# Reading a nanobody interface with nitroreductase

The target is a nitroreductase from the Terrabacteria group: MKPQHADADFGYLTTTGRRSGKPHTVEIWFAVGGDAIYLLSGGGGASDWCRNLEADPVATFRIARTDYPVTGRRITARKEQALARRLVFDKYDPGYGGDLTEWRDTSAPYALDVTL

The starting binder is a 125-residue nanobody: QVQLQESGGGLVQAGGSLRLSCTTSGFTSDIYLVSWFRQAPGEEREFVGAIFRYGSSTYYADSVKGRFTISRDNAKNTFYLQMNSLKTEDTAVYYCAARDGDYPGSFSPGTMNYWGQGTQVTVSS

Folding the sequences together gives this model.
């Protein structure tokens, strides 16, 4: 994974639609932790991209002009949840101008494991 | 089809208060953000504040912090902008807008998927 991509403002997650079978792409905030990409779902896992990943975890995460093959999962381990929340918060809280604390603490954390 | 309808605009004297409402319909999920913007004549749309449909976090532009409060009534699919201590500089058309998604993101007009028609607020001296 290119190191400068960790600082990109947005990534684009393409999942397979669980009913349609067609690709669905969303713009999203993310943070990089090792070989994983961390996302927070403000909808607590109810968003279409979350449900799509739970039905088919194979997805693509695009940063700039590079597509990364990933496998998505809901994070269940408490230490990894805390890491995901911290990394996303630390990336976006500086300069945001608002209070992200409740969003950080109430969002559902997901990981995208980069598959090379 | 997603629809947003503002109401509650009008004429008010400086120092006064006014409450705007935005009623939403047609969303296929409860995972969306509602935002208020305003536009004075000859100016660009300006972010006022935002709230998620499913959380309690609120966000405000610095120019309105402490004077404006955003709230919602999920049973009525209605979002409110309570404007207190109004100034003549608050005169504008006020819009509610919405974006699908579950992250706060940028509050620029270009990130919003849906727009209401706007309601005029005029603050007289």
């Amino acid at each position: 994974m290119k190191p400068q991509h960790a600082d990109a403002d947005f990534g684009y997650l393409t999942t397979t639609g669980r009913r349609s079978g067609k690709p669905h792409t969303v713009e999203i905030w993310f943070a990089v932790g090792g070989d994983a990409i961390y996302l927070l779902s403000g909808g607590g896992g109810a968003s279409d991209w979350c449900r799509n990943l739970e039905a088919d975890p194979v997805a693509t995460f695009r940063i700039a002009r590079t597509d990364y093959p990933v496998t998505g999962r809901r994070i269940t381990a408490r230490k990894e949840q805390a890491l995901a929340r911290r990394l996303v918060f630390d990336k976006y809280d500086p300069g945001y101008g608002g209070d992200l604390t409740e969003w950080r603490d109430t969002s559902a954390p997901y990981a995208l494991d980069v598959t090379l | 089809q997603v629809q947003l309808q503002e109401s509650g605009g009008g004429l008010v004297q400086a120092g006064g208060s006014l409450r705007l409402s935005c009623t939403t319909s047609g969303f296929t999920s409860d995972i969306y953000l509602v935002s208020w913007f305003r536009q004075a004549p000859g100016e660009e749309r300006e972010f006022v504040g935002a709230i998620f449909r499913y959380g309690s976090s609120t966000y405000y532009a610095d120019s309105v912090k402490g004077r404006f409060t955003i709230s919602r009534d999920n049973a009525k699919n209605t979002f409110y902008l309570q404007m207190n201590s109004l100034k003549t500089e608050d005169t504008a058309v006020y819009y509610c807008a919405a974006r699908d998604g579950d992250y706060p993101g940028s509050f620029s007009p270009g990130t919003m998927n849906y727009w209401g028609q706007g309601t005029q607020v005029t603050v007289s001296s």

The site on the target includes an aromatic and aliphatic patch (F10, I28, W29, Y96, L100, W103), a stretch rich in hydrogen-bonding groups (S41 to W49), and the acidic residues E27 and E102. Numbering runs sequentially along each chain and follows no antibody scheme. All structures and binding changes here are computed, not measured.

## I31L and Y54R

Problem: Binder I31, in CDR1, grazes target G43 and S47, while Y54, in CDR2, rests on target G42 and G43. Would I31L with Y54R be a step backward?

Solution: Yes, predicted binding worsens. The mutant has no reliable placement on the target, so contacts cannot show which substitution is responsible.

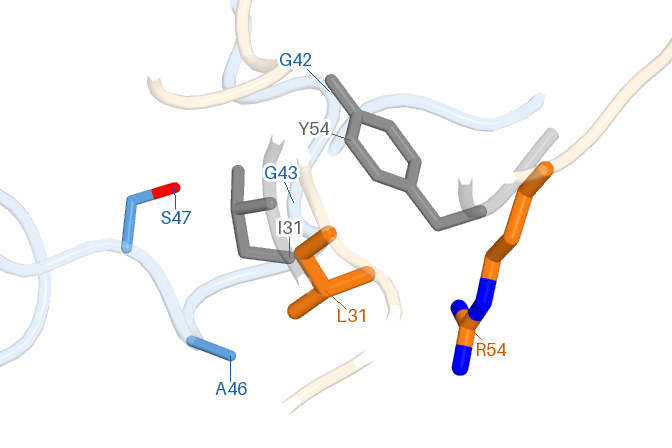
I31L and Y54R near target G42, G43 and S47, with old side chains gray, new ones orange and target residues blue. Each close-up shows one of several predicted models, with close polar atoms joined by dashes; the text follows the consensus of the predictions, so the two can differ.

## Y59D and P104F

Problem: Binder Y59, in CDR2, brushes target D99, and P104, in CDR3, nestles among target W29, Y96, L100 and W103. If we make Y59D and P104F, do we lose affinity?

Solution: Yes, predicted affinity falls, and the complex is uncertain. Aspartate may repel target D99, or phenylalanine may crowd the proline's niche.

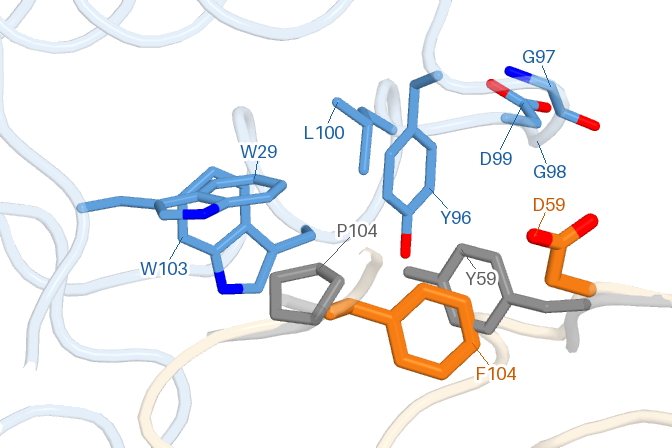
Y59D and P104F, overlaid on the earlier pose, near target W29, Y96, D99 and W103.

## Y103L and G105W

Problem: In CDR3, binder Y103 lies against target F10, E27, I28 and W29 and hydrogen-bonds to E27. The backbone of binder G105 bonds to target Y96. Could Y103L with G105W boost binding?

Solution: No, the pair is expected to reduce it, and no dependable pose emerges. Losing a ring or adding bulk at glycine could each be costly.

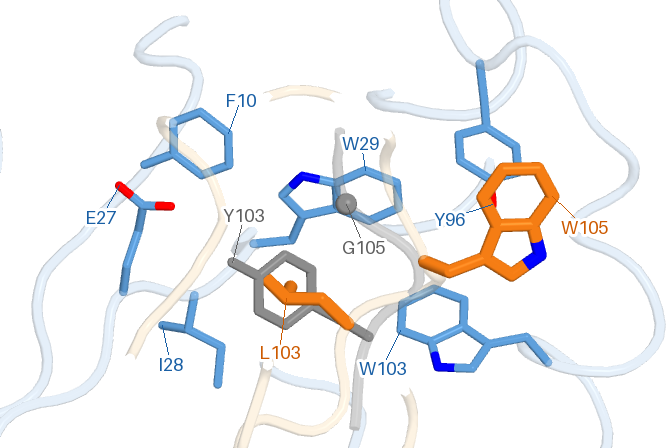
Y103L and G105W beside target F10, E27, W29 and Y96.

## S57R and D102E

Problem: Binder S57, in CDR2, hydrogen-bonds to target E102. Binder D102, in CDR3, bonds to target S41, S47 and W49, and backbone to backbone with G42. True or false: S57R with D102E would raise affinity.

Solution: False; computed affinity goes down, with no trustworthy geometry. Glutamate keeps the charge but may overreach aspartate's partners, though its effect is not isolated.

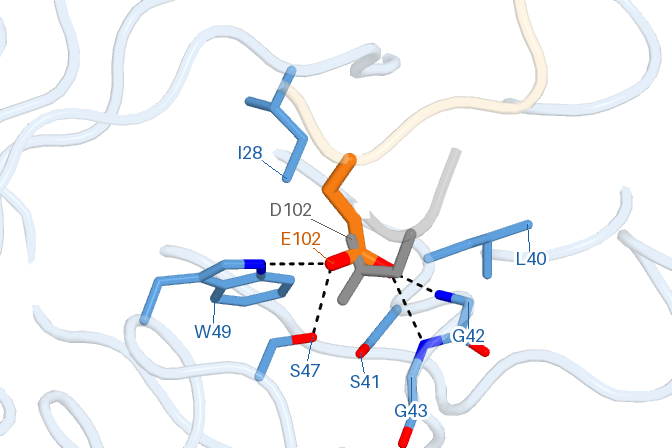
D102E among target S41, G42, S47 and W49.

## P104E

Problem: Binder P104 sits against target W29, Y96, L100 and W103. Does the P104E mutant bind less or more tightly than the best design so far, still the starting one?

Solution: Less tightly, by prediction. Its contacts are unresolved, but a carboxylate probably suits this hydrophobic niche poorly, and the loop loses proline's rigidity.

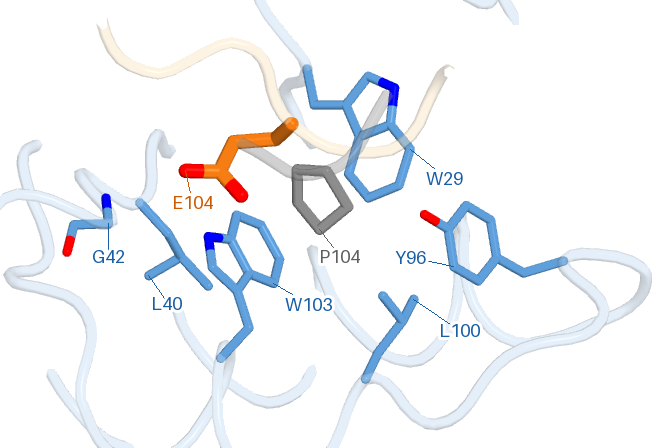
P104E, superimposed on the earlier pose, with target W29, Y96, L100 and W103.

## S56G and S57R

Problem: Binder serines S56 and S57, both in CDR2, hydrogen-bond to target E102. Identify the impact of S56G with S57R on binding strength.

Solution: Modelled binding strength decreases, and the docking is unclear. Removing both hydroxyls may cost those bonds, and glycine may loosen the loop.

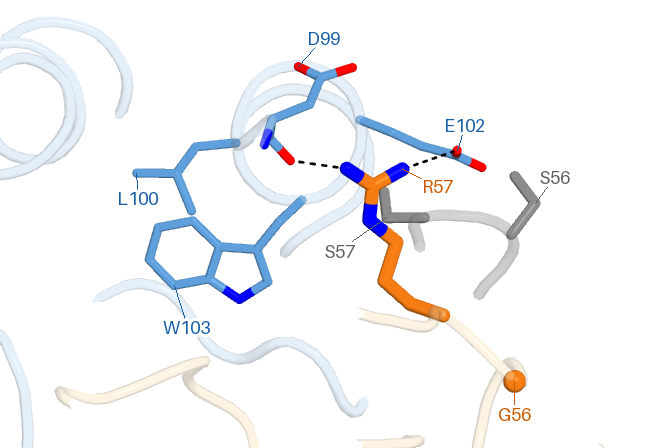
S56G and S57R near target D99, E102 and W103.

## Y103L

Problem: Binder Y103 covers target F10, E27, I28 and W29. Would Y103L alone be a setback?

Solution: Yes, predicted binding worsens even with binder G105 intact. No firm pose results, but leucine probably cannot replace tyrosine's broad ring or its hydrogen bond to target E27.

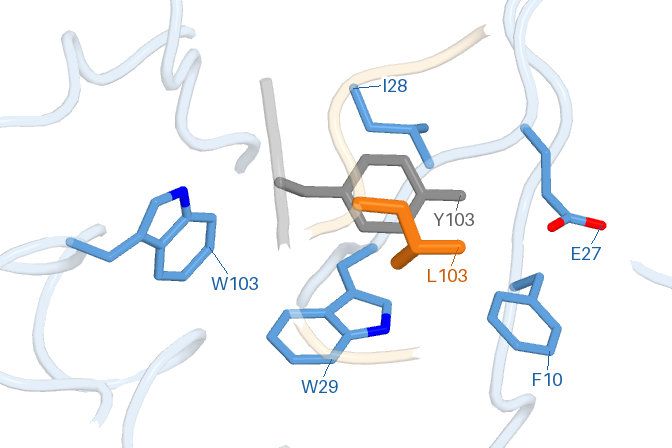
Y103L against target F10, E27, I28 and W29.

## S56A and P104V

Problem: Binder S56 bonds to target E102, and P104 occupies the niche beside target W29 and W103. Do S56A and P104V cost us affinity?

Solution: Yes, computed affinity falls, leaving the binding mode in doubt. Valine is nonpolar, so proline's shape may matter, but the missing serine hydroxyl is an equally possible cause.

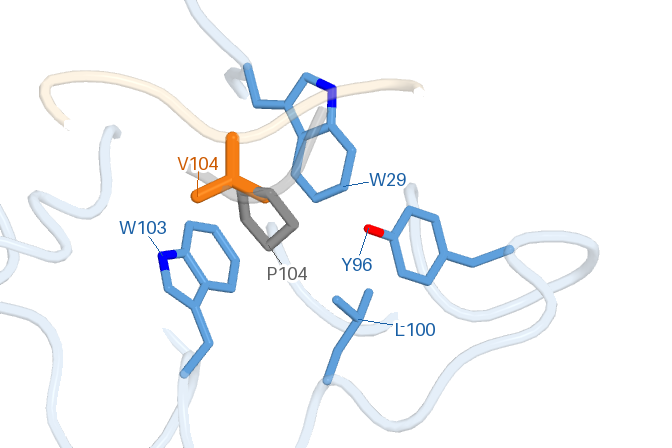
P104V, placed on the earlier pose, among target W29, Y96, L100 and W103.

## I31W and D102V

Problem: Binder I31 lightly meets target G43 and S47, while D102 bonds to target S41, S47 and W49. Could I31W with D102V strengthen binding?

Solution: No, binding is predicted to weaken, without a credible complex. Valine cannot make side-chain hydrogen bonds, a plausible cause, although tryptophan's bulk may contribute.

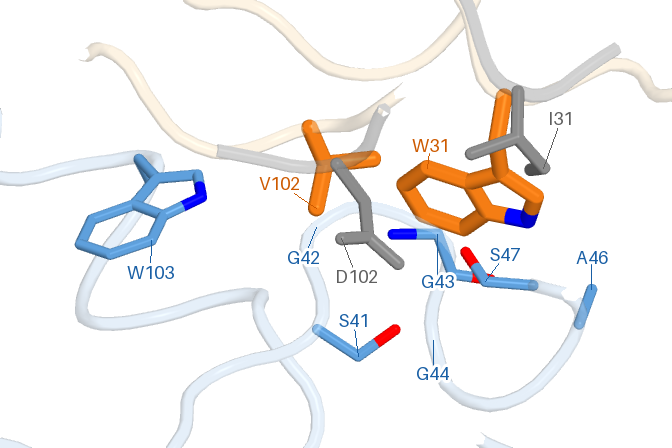
I31W and D102V, overlaid on the earlier pose, near target S41, G43 and S47.

## F107R

Problem: Binder F107, in CDR3, only skims target Y96. True or false: F107R would boost affinity.

Solution: True, predicted affinity rises greatly, and F107R is carried forward. R107 lies against target Y96 and G98, and binder F52 gains contact with target W103, while binder G105 loses its bond to Y96. A flexible, positive side chain may help the binder settle onto this acidic neighborhood.

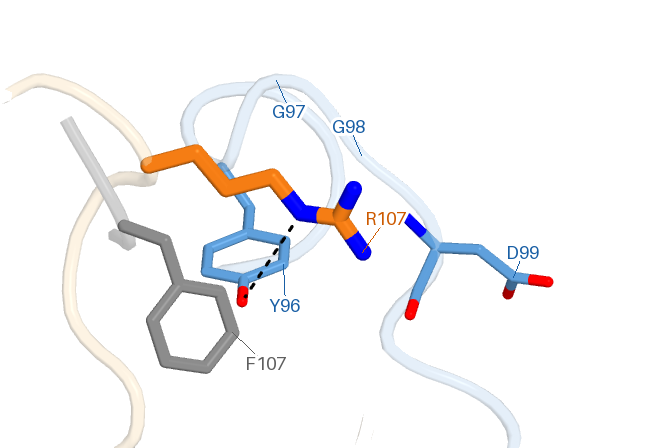
F107R near target Y96, G98 and D99, with the old binder laid onto the new pose.

## Y32N and D102I

Problem: Binder Y32, in CDR1, now hydrogen-bonds to target H24 and contacts V26, S47 and W49. Binder D102 bonds to target E27, S41, G42, S47 and W49. Does adding Y32N and D102I make binding looser or tighter?

Solution: Far looser, by prediction, with no convincing pose. Losing tyrosine's packing, aspartate's polar bonds or both could explain it.

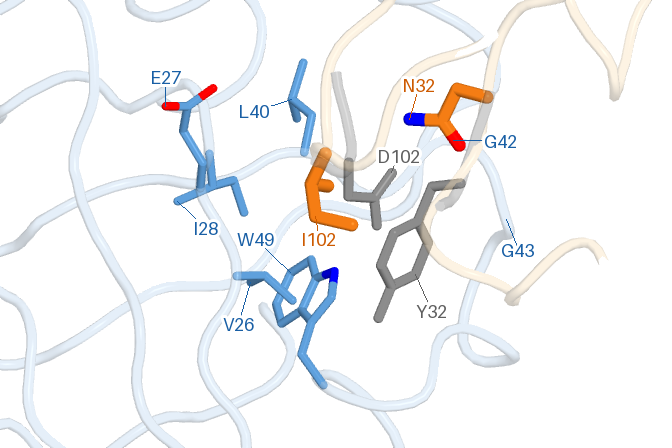
Y32N and D102I beside target V26, E27, G42 and W49.

## D100T and S106K

Problem: In CDR3, binder D100 has no lasting target contact, and S106 grazes target Y96. How do D100T and S106K affect binding strength?

Solution: Computed binding strength increases, so both join the best design so far. T100 brushes target E27, and K106 has no steady partner. Binder Y54 gains contact with target A46, S47 and D48, while binder Y59 leaves target Y96 and binder D102 loses its bonds to target S41 and G42. A more positive loop may suit the acidic site, but neither substitution can take the credit alone.

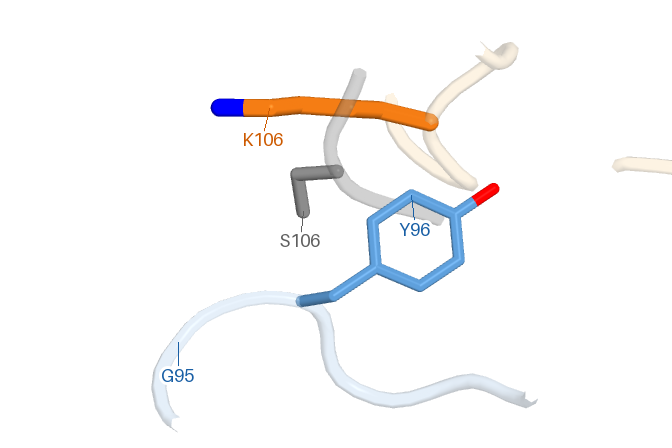
S106K near target G95 and Y96.

## S57R and D102E on the updated binder

Problem: Binder S57 now just reaches target G42 and T106. Binder D102 pairs backbones with target E27, leans on I28 and hydrogen-bonds to W49. Would S57R with D102E be a step backward here?

Solution: Yes, predicted binding worsens sharply, and the placement is unreliable. Glutamate may again be too long, though arginine could also be responsible.

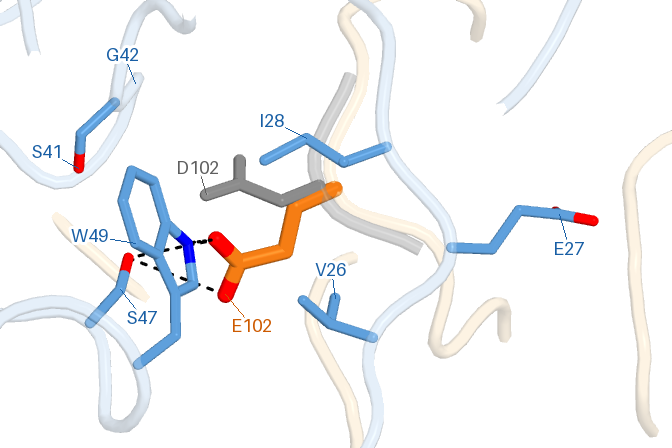
D102E among target E27, I28 and W49.

## D102A

Problem: Binder D102 engages target E27, I28 and W49. If we make D102A alone, do we lose affinity?

Solution: Yes, modelled affinity falls steeply. Alanine keeps the backbone bond to target E27 and the contact with I28, but the W49 bond disappears, and binder Y54 leaves target D48. This suggests that the carboxylate itself matters.

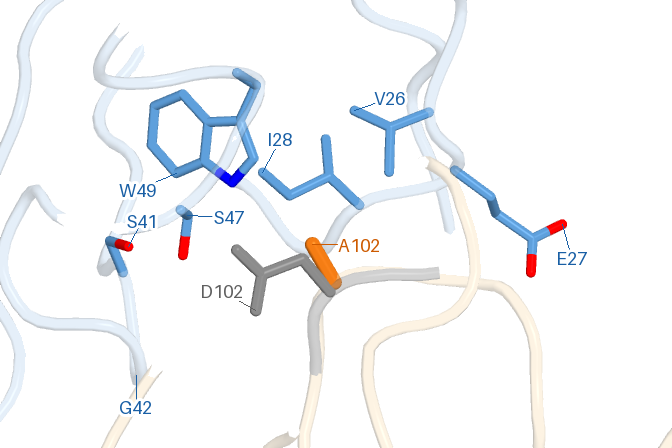
D102A beside target E27, I28 and W49.

## S57R

Problem: Binder S57 makes only glancing contact with target G42 and T106. Could S57R alone boost binding?

Solution: No, it is expected to reduce binding greatly. Yet R57 hydrogen-bonds to the backbones of target G42 and T106, and also bonds to and rests on the T106 side chain. Binder K106 gains contact with target Y96. These added contacts do not explain the loss.

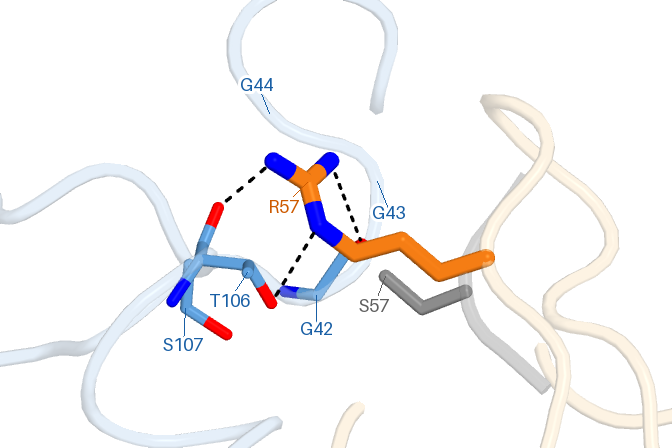
S57R near target G42 and T106.

## S29E

Problem: Binder S29, in CDR1, lightly touches target H24 and D48. True or false: S29E would improve affinity.

Solution: False; predicted affinity drops a long way. The new glutamate sits close to target D48, so repulsion between like charges is the likely reason.

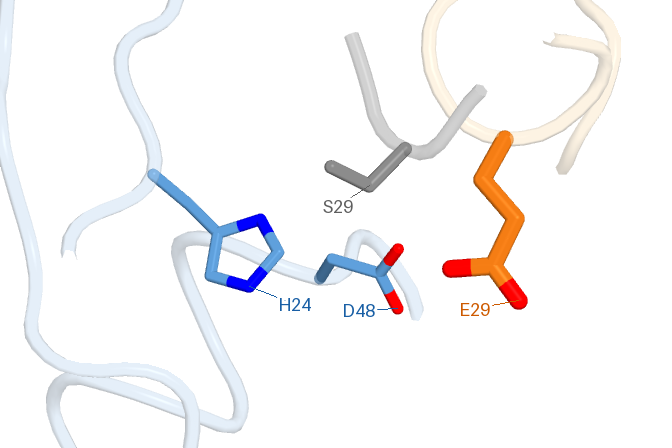
S29E beside target H24 and D48.

## S57Q and D102Y

Problem: Binder S57 skims target G42 and T106, while D102 fits against target E27, I28 and W49. Does the mutant with S57Q and D102Y bind less or more tightly than the best design so far?

Solution: Much less tightly, as computed, with no settled pose. Tyrosine is probably too large for aspartate's place, though glutamine's share is unknown.

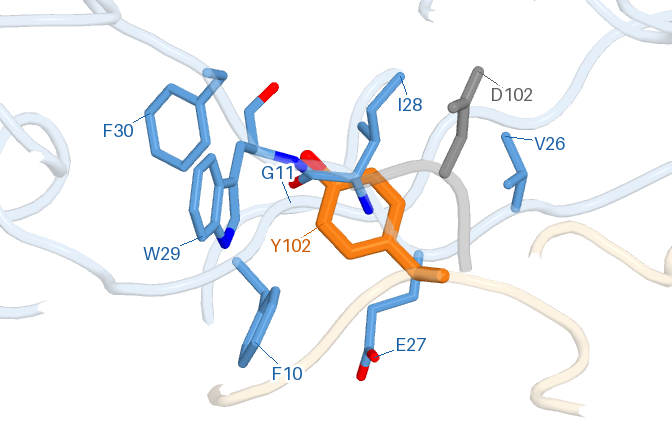
D102Y, superimposed on the earlier pose, near target F10, E27, I28 and W29.

## S57R and R107F

Problem: Binder S57 grazes target G42 and T106, and R107 now only brushes target G97. Identify the impact of S57R with R107F, which restores the original phenylalanine.

Solution: Predicted binding strength increases, and both are kept. R57 forms a salt bridge with target E102, hydrogen-bonds to T106 and the G42 backbone, and lies against G42 and W103. Binder F107 has no stable contact, F52 leaves target W103, and binder P104 and G105 lose contacts with target Y96.

Since S57R alone fares far worse, its effect depends on binder position 107. Removing that arginine may let the binder sit so that R57 reaches target E102.

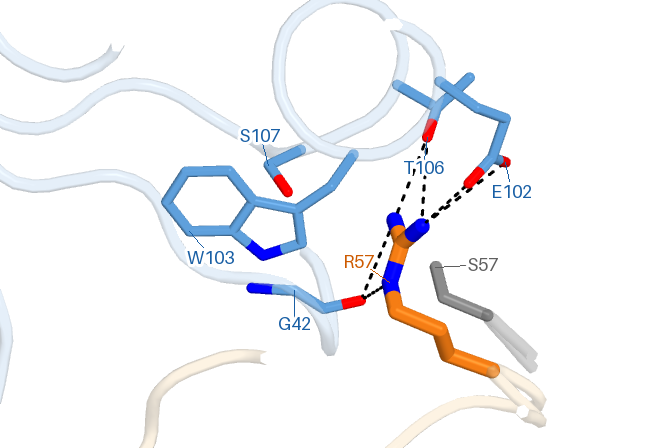
S57R among target G42, E102, W103 and T106.

## The resulting design

The best design overall carries S57R, D100T and S106K, and is predicted to bind far better than the start, with a confidently modelled interface.

Its sequence is: QVQLQESGGGLVQAGGSLRLSCTTSGFTSDIYLVSWFRQAPGEEREFVGAIFRYGSRTYYADSVKGRFTISRDNAKNTFYLQMNSLKTEDTAVYYCAARTGDYPGKFSPGTMNYWGQGTQVTVSS

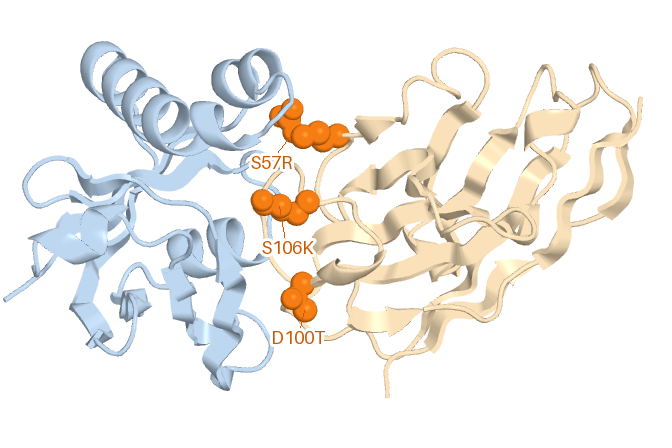
The whole final complex, with the target pale blue, the binder pale orange and side chains that differ from the start as orange spheres.

## What this target wants from a binder

The predictions favor a CDR3 core of binder D102, Y103 and P104: a short carboxylate bonded to target W49, an aromatic ring against target F10, E27 and W29, and a compact proline among target W29, L100 and W103. Around it, binder Y32 covers target V26 and W49, binder Y54 covers target A46 to D48, and the small, neutral binder S29 meets target H24.

They also favor binder T100 and K106 as a pair, and with them an arginine at binder 57 reaching target E102, provided binder 107 is phenylalanine. Arginine at 107 serves when 57 is serine, but the two arginines together fare poorly.

They argue against an acid at binder 29 or 104, leucine at 103, and trimming D102 to alanine. Every mutant that alters D102, Y103 or P104, alone or in a pair, is predicted to bind worse.